Client: My target is a Panacea domain-containing protein from Bacteroides, possibly just one domain of it. Its sequence is MKTPIEINKIKAVILYILQESGGTLDLITLFKKMYFSQKLYLARYGRIIFNDSFRAKRRGPVPSFTYHSFKCIFNNIENISEDVKNFDSSFKLYVTDGIKYVEADDVPNMKEIARMEQKTIQEILSQTKHLTPDELSERSHDSAWESANKRAKNDPTDDYISIVNMAKAGGATHNVINYIHQSQQMEAFCAG

My starting design is an 81-residue minibinder with the sequence MDLEEALRNIKNSDPEELVDALIKYFQQMLSLNHPDDDDYDDLKKEFSTLIDRFMRRAKKYLSEEELERFREKVRRYIEEQ

Backbone model:
């Protein structure tokens, strides 16, 4: 279960991506830009931008909380949690010609997004500006996706993409990977 | 000492070695993130928050005397940064 702080960070990042992309994106494009931003940030700095787990699906990595929350609206689910309801209230979700779209219906809280995180997102937006949803999907089938997809063949519920593998797929050095391992150890100690 | 190793065997870890491992961990974070002045203050605050969380958990494994030595050394390091 995600905390309100974690949910607010995810919302701010999505709204920022949408704002910088003209206000609306199809769902595939949004998810891949989220994935590439997180991957690049992990590879460079050994940290995540937002705490949403990516799962290896056929069309590439999908942010689990975000997709679940949007599916509640697309599927007209009546009894959704307050956290999901509040999250979804910042977006207009619609389908046109069989394609799912997400439109910003709120302004991103930029206090949630550090300067280095903003630069990373902007770099990804610049690099991917002219890519189609299919091109983004294909590029997202990286080594981190492949590793998770392989596990899912044995256990379909075990399809999450580890942040260590995501960092490796993004070109992280040994020093960055070691730092990520230490961060995971510290978090486990503090949580346990 | 490696932070992972120190945490895995915290019951037997020397408080001085624990502090050294945590300081090294923070120095790695700074080295990777290349902070300007504003970013540095944010990372230092983040590290201080992490230390508070660590101390709350470490109470299960370390004596009050060990925890006080740990806290004082970390505090001095942070203040000098």
């Amino acid at each position: 279960m995600k905390t309100p702080i974690e949910i607010n960070k995810i919302k701010a990042v999505i709204l920022y991506i949408l704002q910088e992309s003209g206000g609306t994106l199809d769902l595939i494009t949004l998810f891949k830009k989220m994935y590439f931003s997180q991957k690049l940030y992990l590879a460079r700095y050994g940290r995540i931008i937002f705490n949403d787990s990516f799962r290896a699906k056929r069309r590439g990595p999908v942010p689990s909380f975000t997709y679940h929350s949007f599916k509640c609206i697309f599927n007209n689910i009546e009894n959704i949690s307050e956290d999901v309801k509040n999250f979804d209230s910042s977006f207009k979700l619609y389908v046109t010609d069989g394609i799912k779209y997400v439109e910003a219906d709120d302004v991103p809280n930029m206090k949630e997004i550090a300067r280095m995180e903003q630069k990373t997102i902007q770099e990804i937006l610049s690099q991917t500006k002219h890519l189609t949803p299919d091109e983004l999907s294909e590029r997202s089938h990286d080594s981190a996706w492949e590793s998770a997809n392989k596990r899912a063949k044995n256990d379909p519920t075990d399809d999450y993409i580890s942040i260590v593998n995501m960092a490796k797929a993004g070109g992280a050095t040994h020093n960055v990977i070691n730092y990520i391992h230490q961060s995971q150890q510290m978090e486990a100690f503090c949580a346990g | 000492m490696d932070l992972e190793e120190a945490l895995r065997n915290i019951k037997n870890s020397d408080p001085e070695e624990l502090v050294d491992a945590l300081i090294k961990y923070f120095q790695q974070m700074l080295s990777l993130n290349h902070p300007d002045d504003d970013d540095y203050d944010d990372l230092k605050k983040e590290f201080s928050t992490l230390i508070d969380r660590f101390m709350r958990r470490a109470k299960k494994y370390l004596s009050e005397e060990e925890l006080e030595r740990f806290r004082e050394k970390v505090r001095r390091y942070i203040e000098e940064q």

Where does it sit?

Consultant: Mainly along the target's C-terminal helix, which offers nonpolar surface at Y179, M186 and F189 and polar groups at Q182, S183 and E187. Beside it lie the target's Y45, R47 and R115. All three binder helices take part. Nothing here is measured: the structures and every effect on binding come from computation. Each step is compared with the reference, the best design so far.

Client: What does Q28->N/F54->K do to the starting design?

Consultant: It is predicted to weaken binding greatly. In the reference, Q28 on binder helix 2 hydrogen-bonds to target Q182, and F54 on helix 3 rests against target M186 and F189. The variant has no reliable pose, so its contacts are unknown. Asparagine may fall short, and lysine puts a charge on a greasy patch, but either could be responsible.

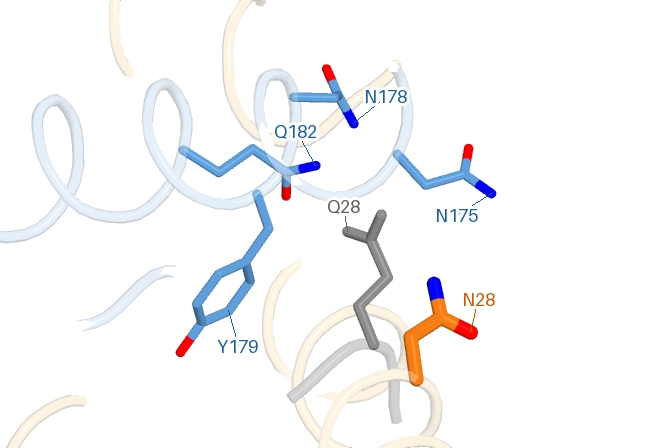
Q28->N, laid onto the reference pose near target Y179 and Q182, with the old side chain gray, the new one orange and target residues blue. Only one of the repeated predictions is pictured each time, with dashes for its possible hydrogen bonds; the text follows the consensus of the predictions, so the two can differ.

Client: What about L7->Y/Y25->R?

Consultant: The predicted effect is strongly negative. L7 on binder helix 1 nestles against target Q185, M186 and F189. Y25 on helix 2 lies along target Y179, Q182 and S183, hydrogen-bonding to the serine. No dependable placement emerges for the variant. Tyrosine may crowd the first spot, while arginine gives up the ring that fits the second.

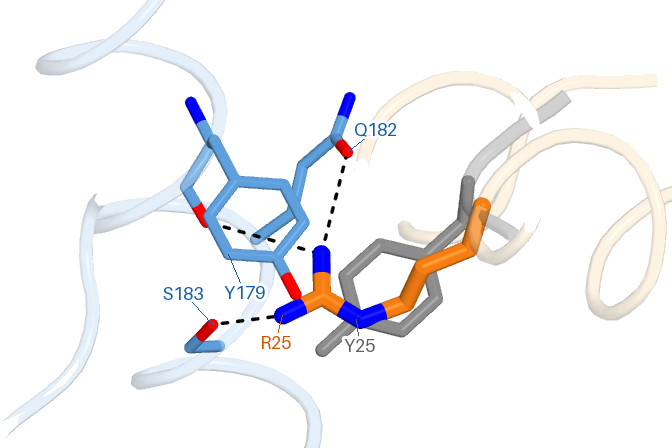
Y25->R beside target Y179, Q182 and S183.

Client: And M29->I/R57->G?

Consultant: The calculation heavily disfavors it. M29 on binder helix 2 touches target Y179. R57 on helix 3 stretches across target F189, C190 and G192, hydrogen-bonding to the backbone there. The new pose is uncertain, but glycine has no side chain to cover that surface and tends to loosen helices. The branched isoleucine may contribute too.

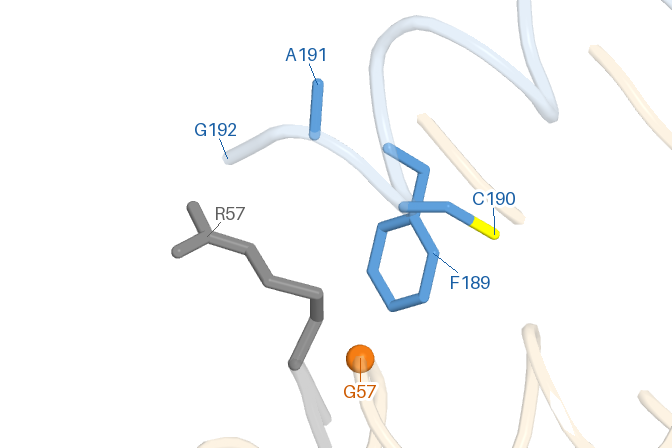
R57->G beside target F189, C190 and G192.

Client: How does D38->E/R57->Y fare?

Consultant: It is predicted to be very harmful. D38 on binder helix 3 forms a salt bridge with target R115, which glutamate could in principle keep. Tyrosine replaces R57's flexible, positive chain with a rigid ring, perhaps a poor match for the target's chain end. Without a trustworthy pose or separate edits, that remains an inference.

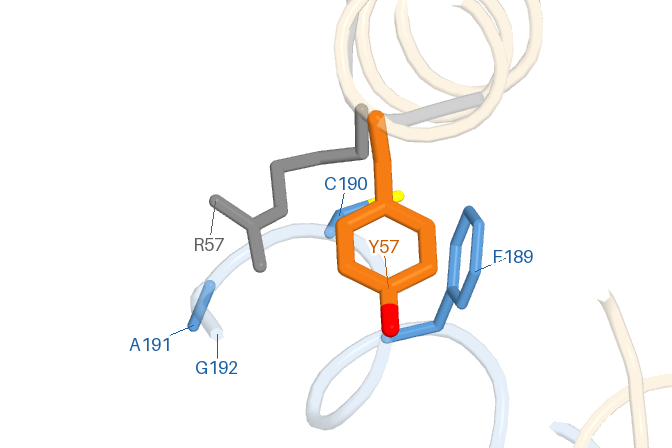
R57->Y, laid onto the reference pose beside target F189, C190 and G192.

Client: What happens with L3->N/A58->I?

Consultant: This is predicted to weaken binding. L3 on binder helix 1 leans on target M186, and A58 on helix 3 only grazes target F189. The variant cannot be placed with confidence. Asparagine may spoil a nonpolar contact, or isoleucine may be too bulky.

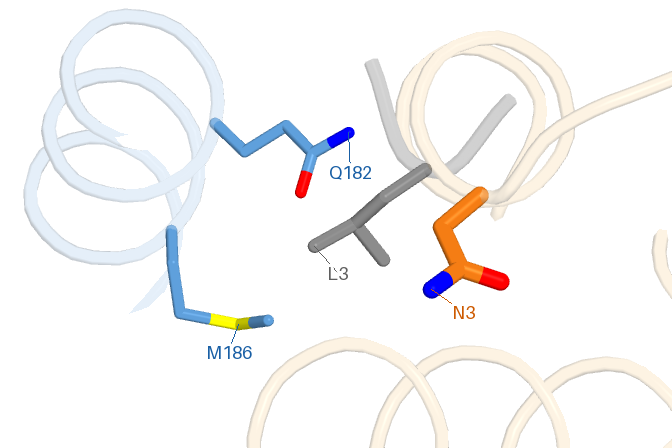
L3->N beside target Q182 and M186.

Client: And L22->I/L43->T?

Consultant: The pair is predicted to be highly deleterious. L22 on binder helix 2 meets target M186, while L43 on helix 3 just brushes target R47. The variant's position is unresolved. Both new side chains branch close to the backbone, which suits helices less well and might disturb the binder's own packing.

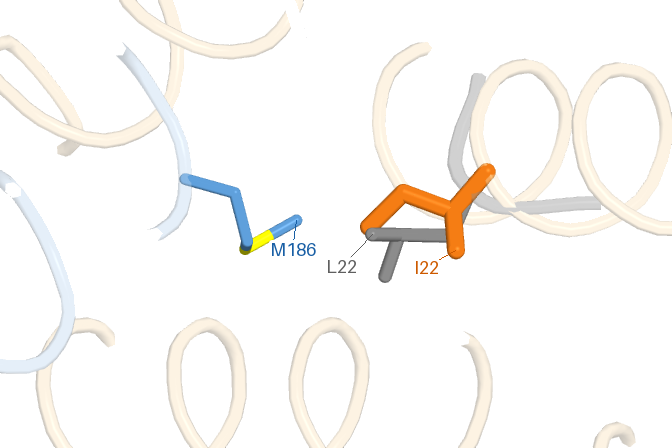
L22->I, laid onto the reference pose beside target M186.

Client: What about Y25->N/M29->W?

Consultant: The predicted effect is negative, and large. Binder Y25 and M29 sit a turn apart and both contact target Y179. Asparagine offers far less surface than tyrosine, and tryptophan needs more room than methionine. Either could upset the fit, though no credible pose shows how. The starting design remains the reference.

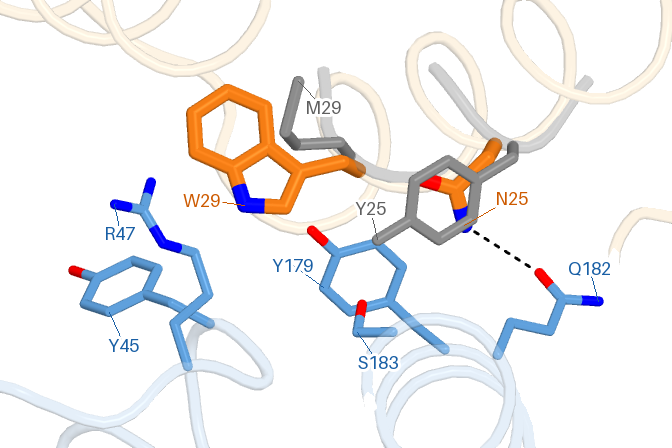
Y25->N/M29->W near target Y45, R47, Y179, Q182 and S183.

Client: What does D42->R do?

Consultant: It is predicted to strengthen binding, and it becomes the reference. D42 on binder helix 3 has no lasting target contact, whereas arginine reaches target A114. Meanwhile binder N33 loses its hydrogen bond to target R47 and its contact with M116, and binder D39 loses its salt bridge to target R115. The added reach may help, but the contacts alone do not explain the net gain.

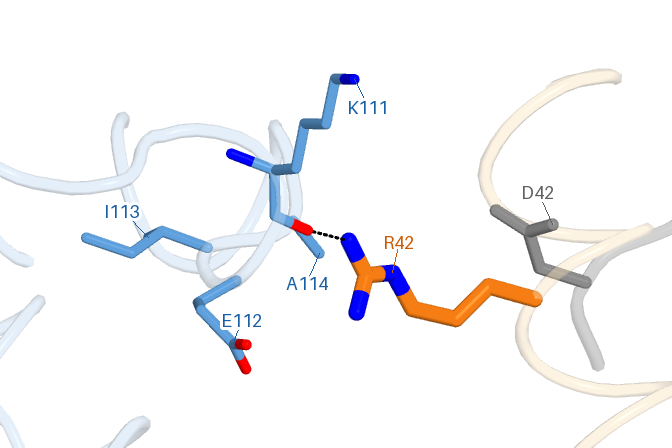
D42->R beside target E112, I113 and A114.

Client: And L32->Y on that design?

Consultant: It is predicted to be very harmful. L32 on binder helix 2 sits against target V176 and Y179. Tyrosine keeps both and adds target Y45 and N175, but binder Q28 loses its hydrogen bond to target Q182, and binder N33 loses its packing and backbone hydrogen bond with target Y45. The ring seems to gain contact by displacing its neighbors.

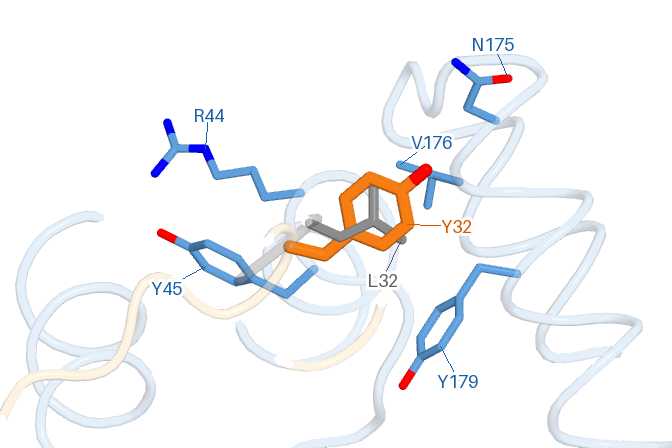
L32->Y among target Y45, N175, V176 and Y179.

Client: How about L22->M/R57->K?

Consultant: The calculation favors it, so both edits join the reference. Binder M22 keeps leucine's contact with target M186. Binder K57 lies across target F189, C190 and G192, giving up arginine's backbone hydrogen bonds. Elsewhere, binder A58 settles against target F189, and the backbone of binder L3 hydrogen-bonds to target Q182. These flexible, unbranched side chains may let the helices seat better, but neither earns the credit alone.

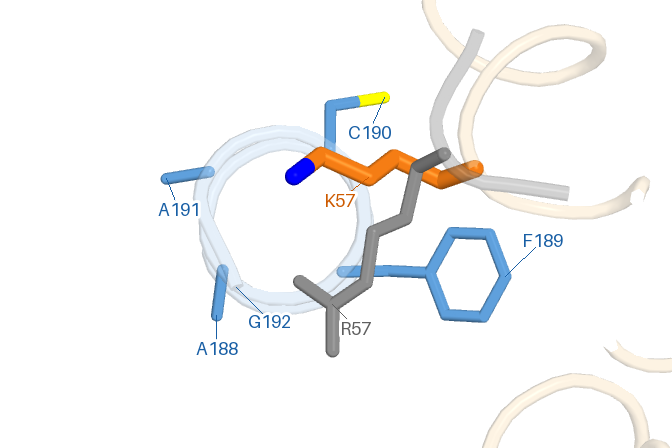
R57->K beside target F189, C190 and G192.

Client: What does S31->A/D38->G do?

Consultant: It is predicted to be neutral, and the reference stays. Neither serine nor alanine at binder position 31, on helix 2, holds a target contact. Glycine removes D38's packing and salt bridge with target R115, so that pairing looks dispensable, perhaps because binder D36 can serve the same arginine.

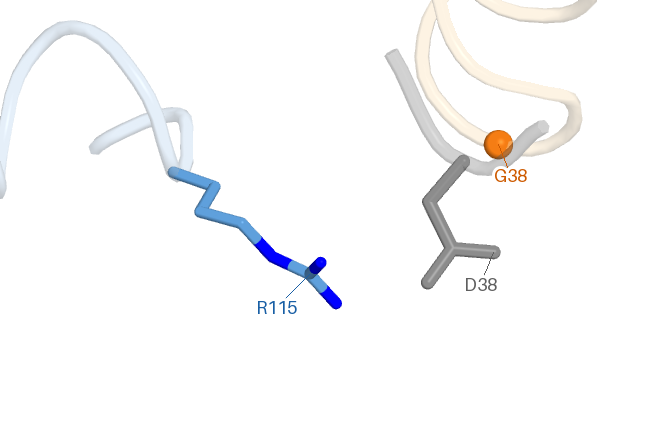
D38->G beside target R115.

Client: And L32->F/Y61->V?

Consultant: This is predicted to weaken binding. Like tyrosine, binder F32 adds target Y45 and N175 to leucine's contacts, and binder N33 regains its hydrogen bond to target R47. On helix 3, however, valine loses Y61's contact with target F189, and binder A58 slips off that ring too. Uncovering F189 may be the cost, although a ring at 32 is also suspect.

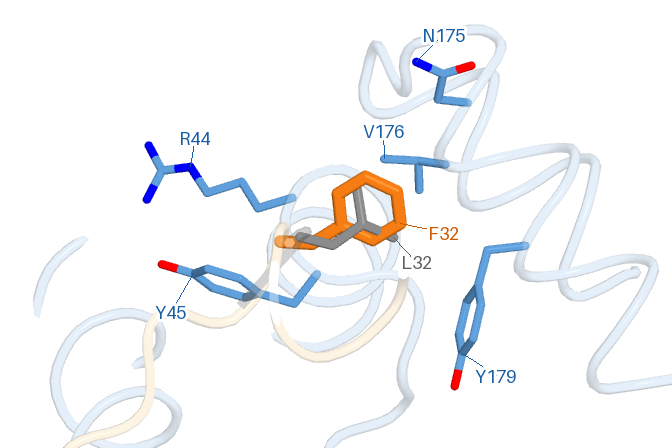
L32->F among target Y45, N175, V176 and Y179.

Client: What about D2->E?

Consultant: It is predicted to be harmless, with no real gain, so it is not kept. D2, in the binder's N-terminal loop, hardly reaches target Q182. The longer glutamate rests on it and hydrogen-bonds to it, as does the backbone of binder E4, but binder Q28 loses its own bond there. Q182 seems simply to trade partners.

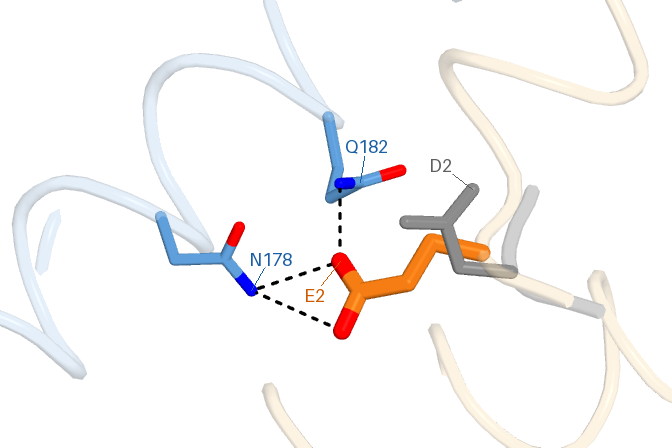
D2->E beside target N178 and Q182.

Client: And E4->T/L7->I?

Consultant: The pair is predicted to be beneficial and enters the reference. On binder helix 1, T4 still touches target Q185, and I7 still meets Q185, M186 and F189. The gains are nearby: binder D2 hydrogen-bonds to target N178, and both D2 and L3 press against target Q182. Helix 1 may sit more snugly, though the edits' shares cannot be separated.

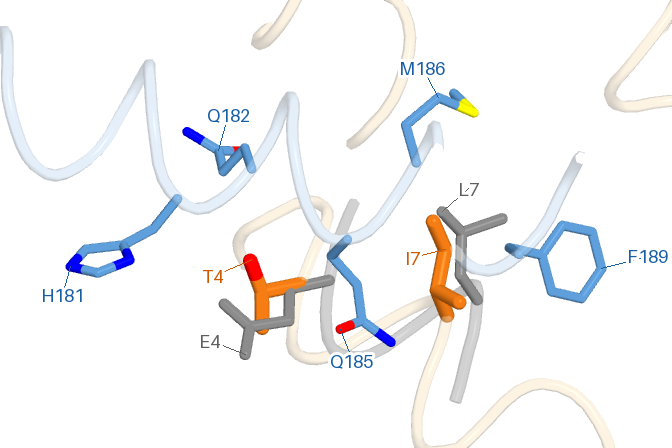
E4->T/L7->I beside target Q182, Q185, M186 and F189.

Client: What does F54->L do?

Consultant: The predicted effect is negative. Binder F54 spans target M186 and F189, while leucine reaches only M186. Binder A58 also leaves F189, I7 leaves target Q185, and D2 loses its bond to target N178. Being nonpolar is apparently not enough here, and the ring's size probably supports the surrounding fit.

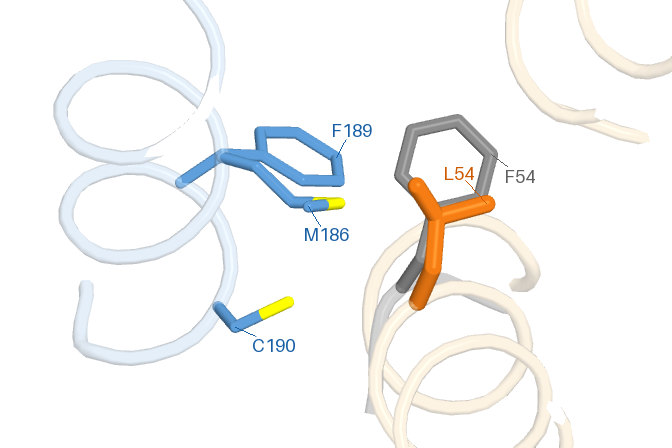
F54->L beside target M186, F189 and C190.

Client: Which design comes out best overall?

Consultant: The one carrying E4->T/L7->I/L22->M/D42->R/R57->K. It is predicted to bind far better than the start, with a confidently modelled interface. Its sequence is MDLTEAIRNIKNSDPEELVDAMIKYFQQMLSLNHPDDDDYDRLKKEFSTLIDRFMRKAKKYLSEEELERFREKVRRYIEEQ

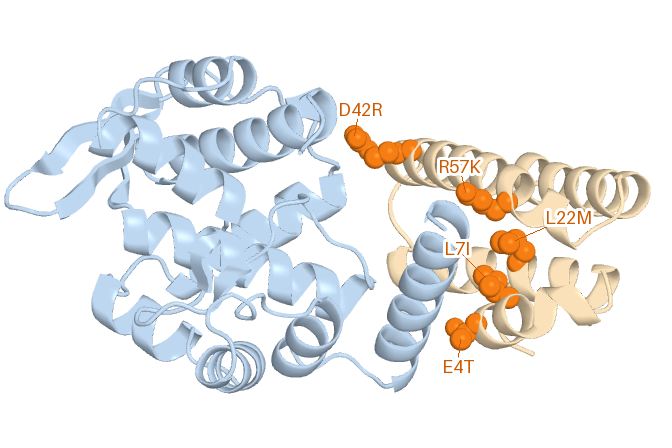
The final complex, with the target pale blue, the binder pale orange and side chains that differ from the start as orange spheres.

Client: So what does this target want from a binder?

Consultant: The predictions favor a close nonpolar cover over target M186 and F189, supplied by binder L3, I7, I10, M22, L50, F54, A58 and Y61, with phenylalanine preferred to leucine at 54. Around target Y179 they favor keeping binder Y25, with its hydrogen bond to target S183, along with M29 and a compact leucine at 32.

At the edges, the favored design has a long positive side chain at binder 42 and a flexible lysine at 57. Binder D36, E46 and R53 pair with target R115, R47 and E187, and binder D2 and Q28 supply hydrogen bonds. Those salt bridges are not tested individually, and the one from D38 appears optional.

The predictions argue against tyrosine at 32 and against shrinking 54. Less certainly, since the evidence comes from paired edits, they discourage polar or charged replacements in the nonpolar patch, losing the ring at 25 or 61, and glycine or tyrosine at 57. Extra contacts are no guarantee of a predicted gain when they come at a neighbor's expense.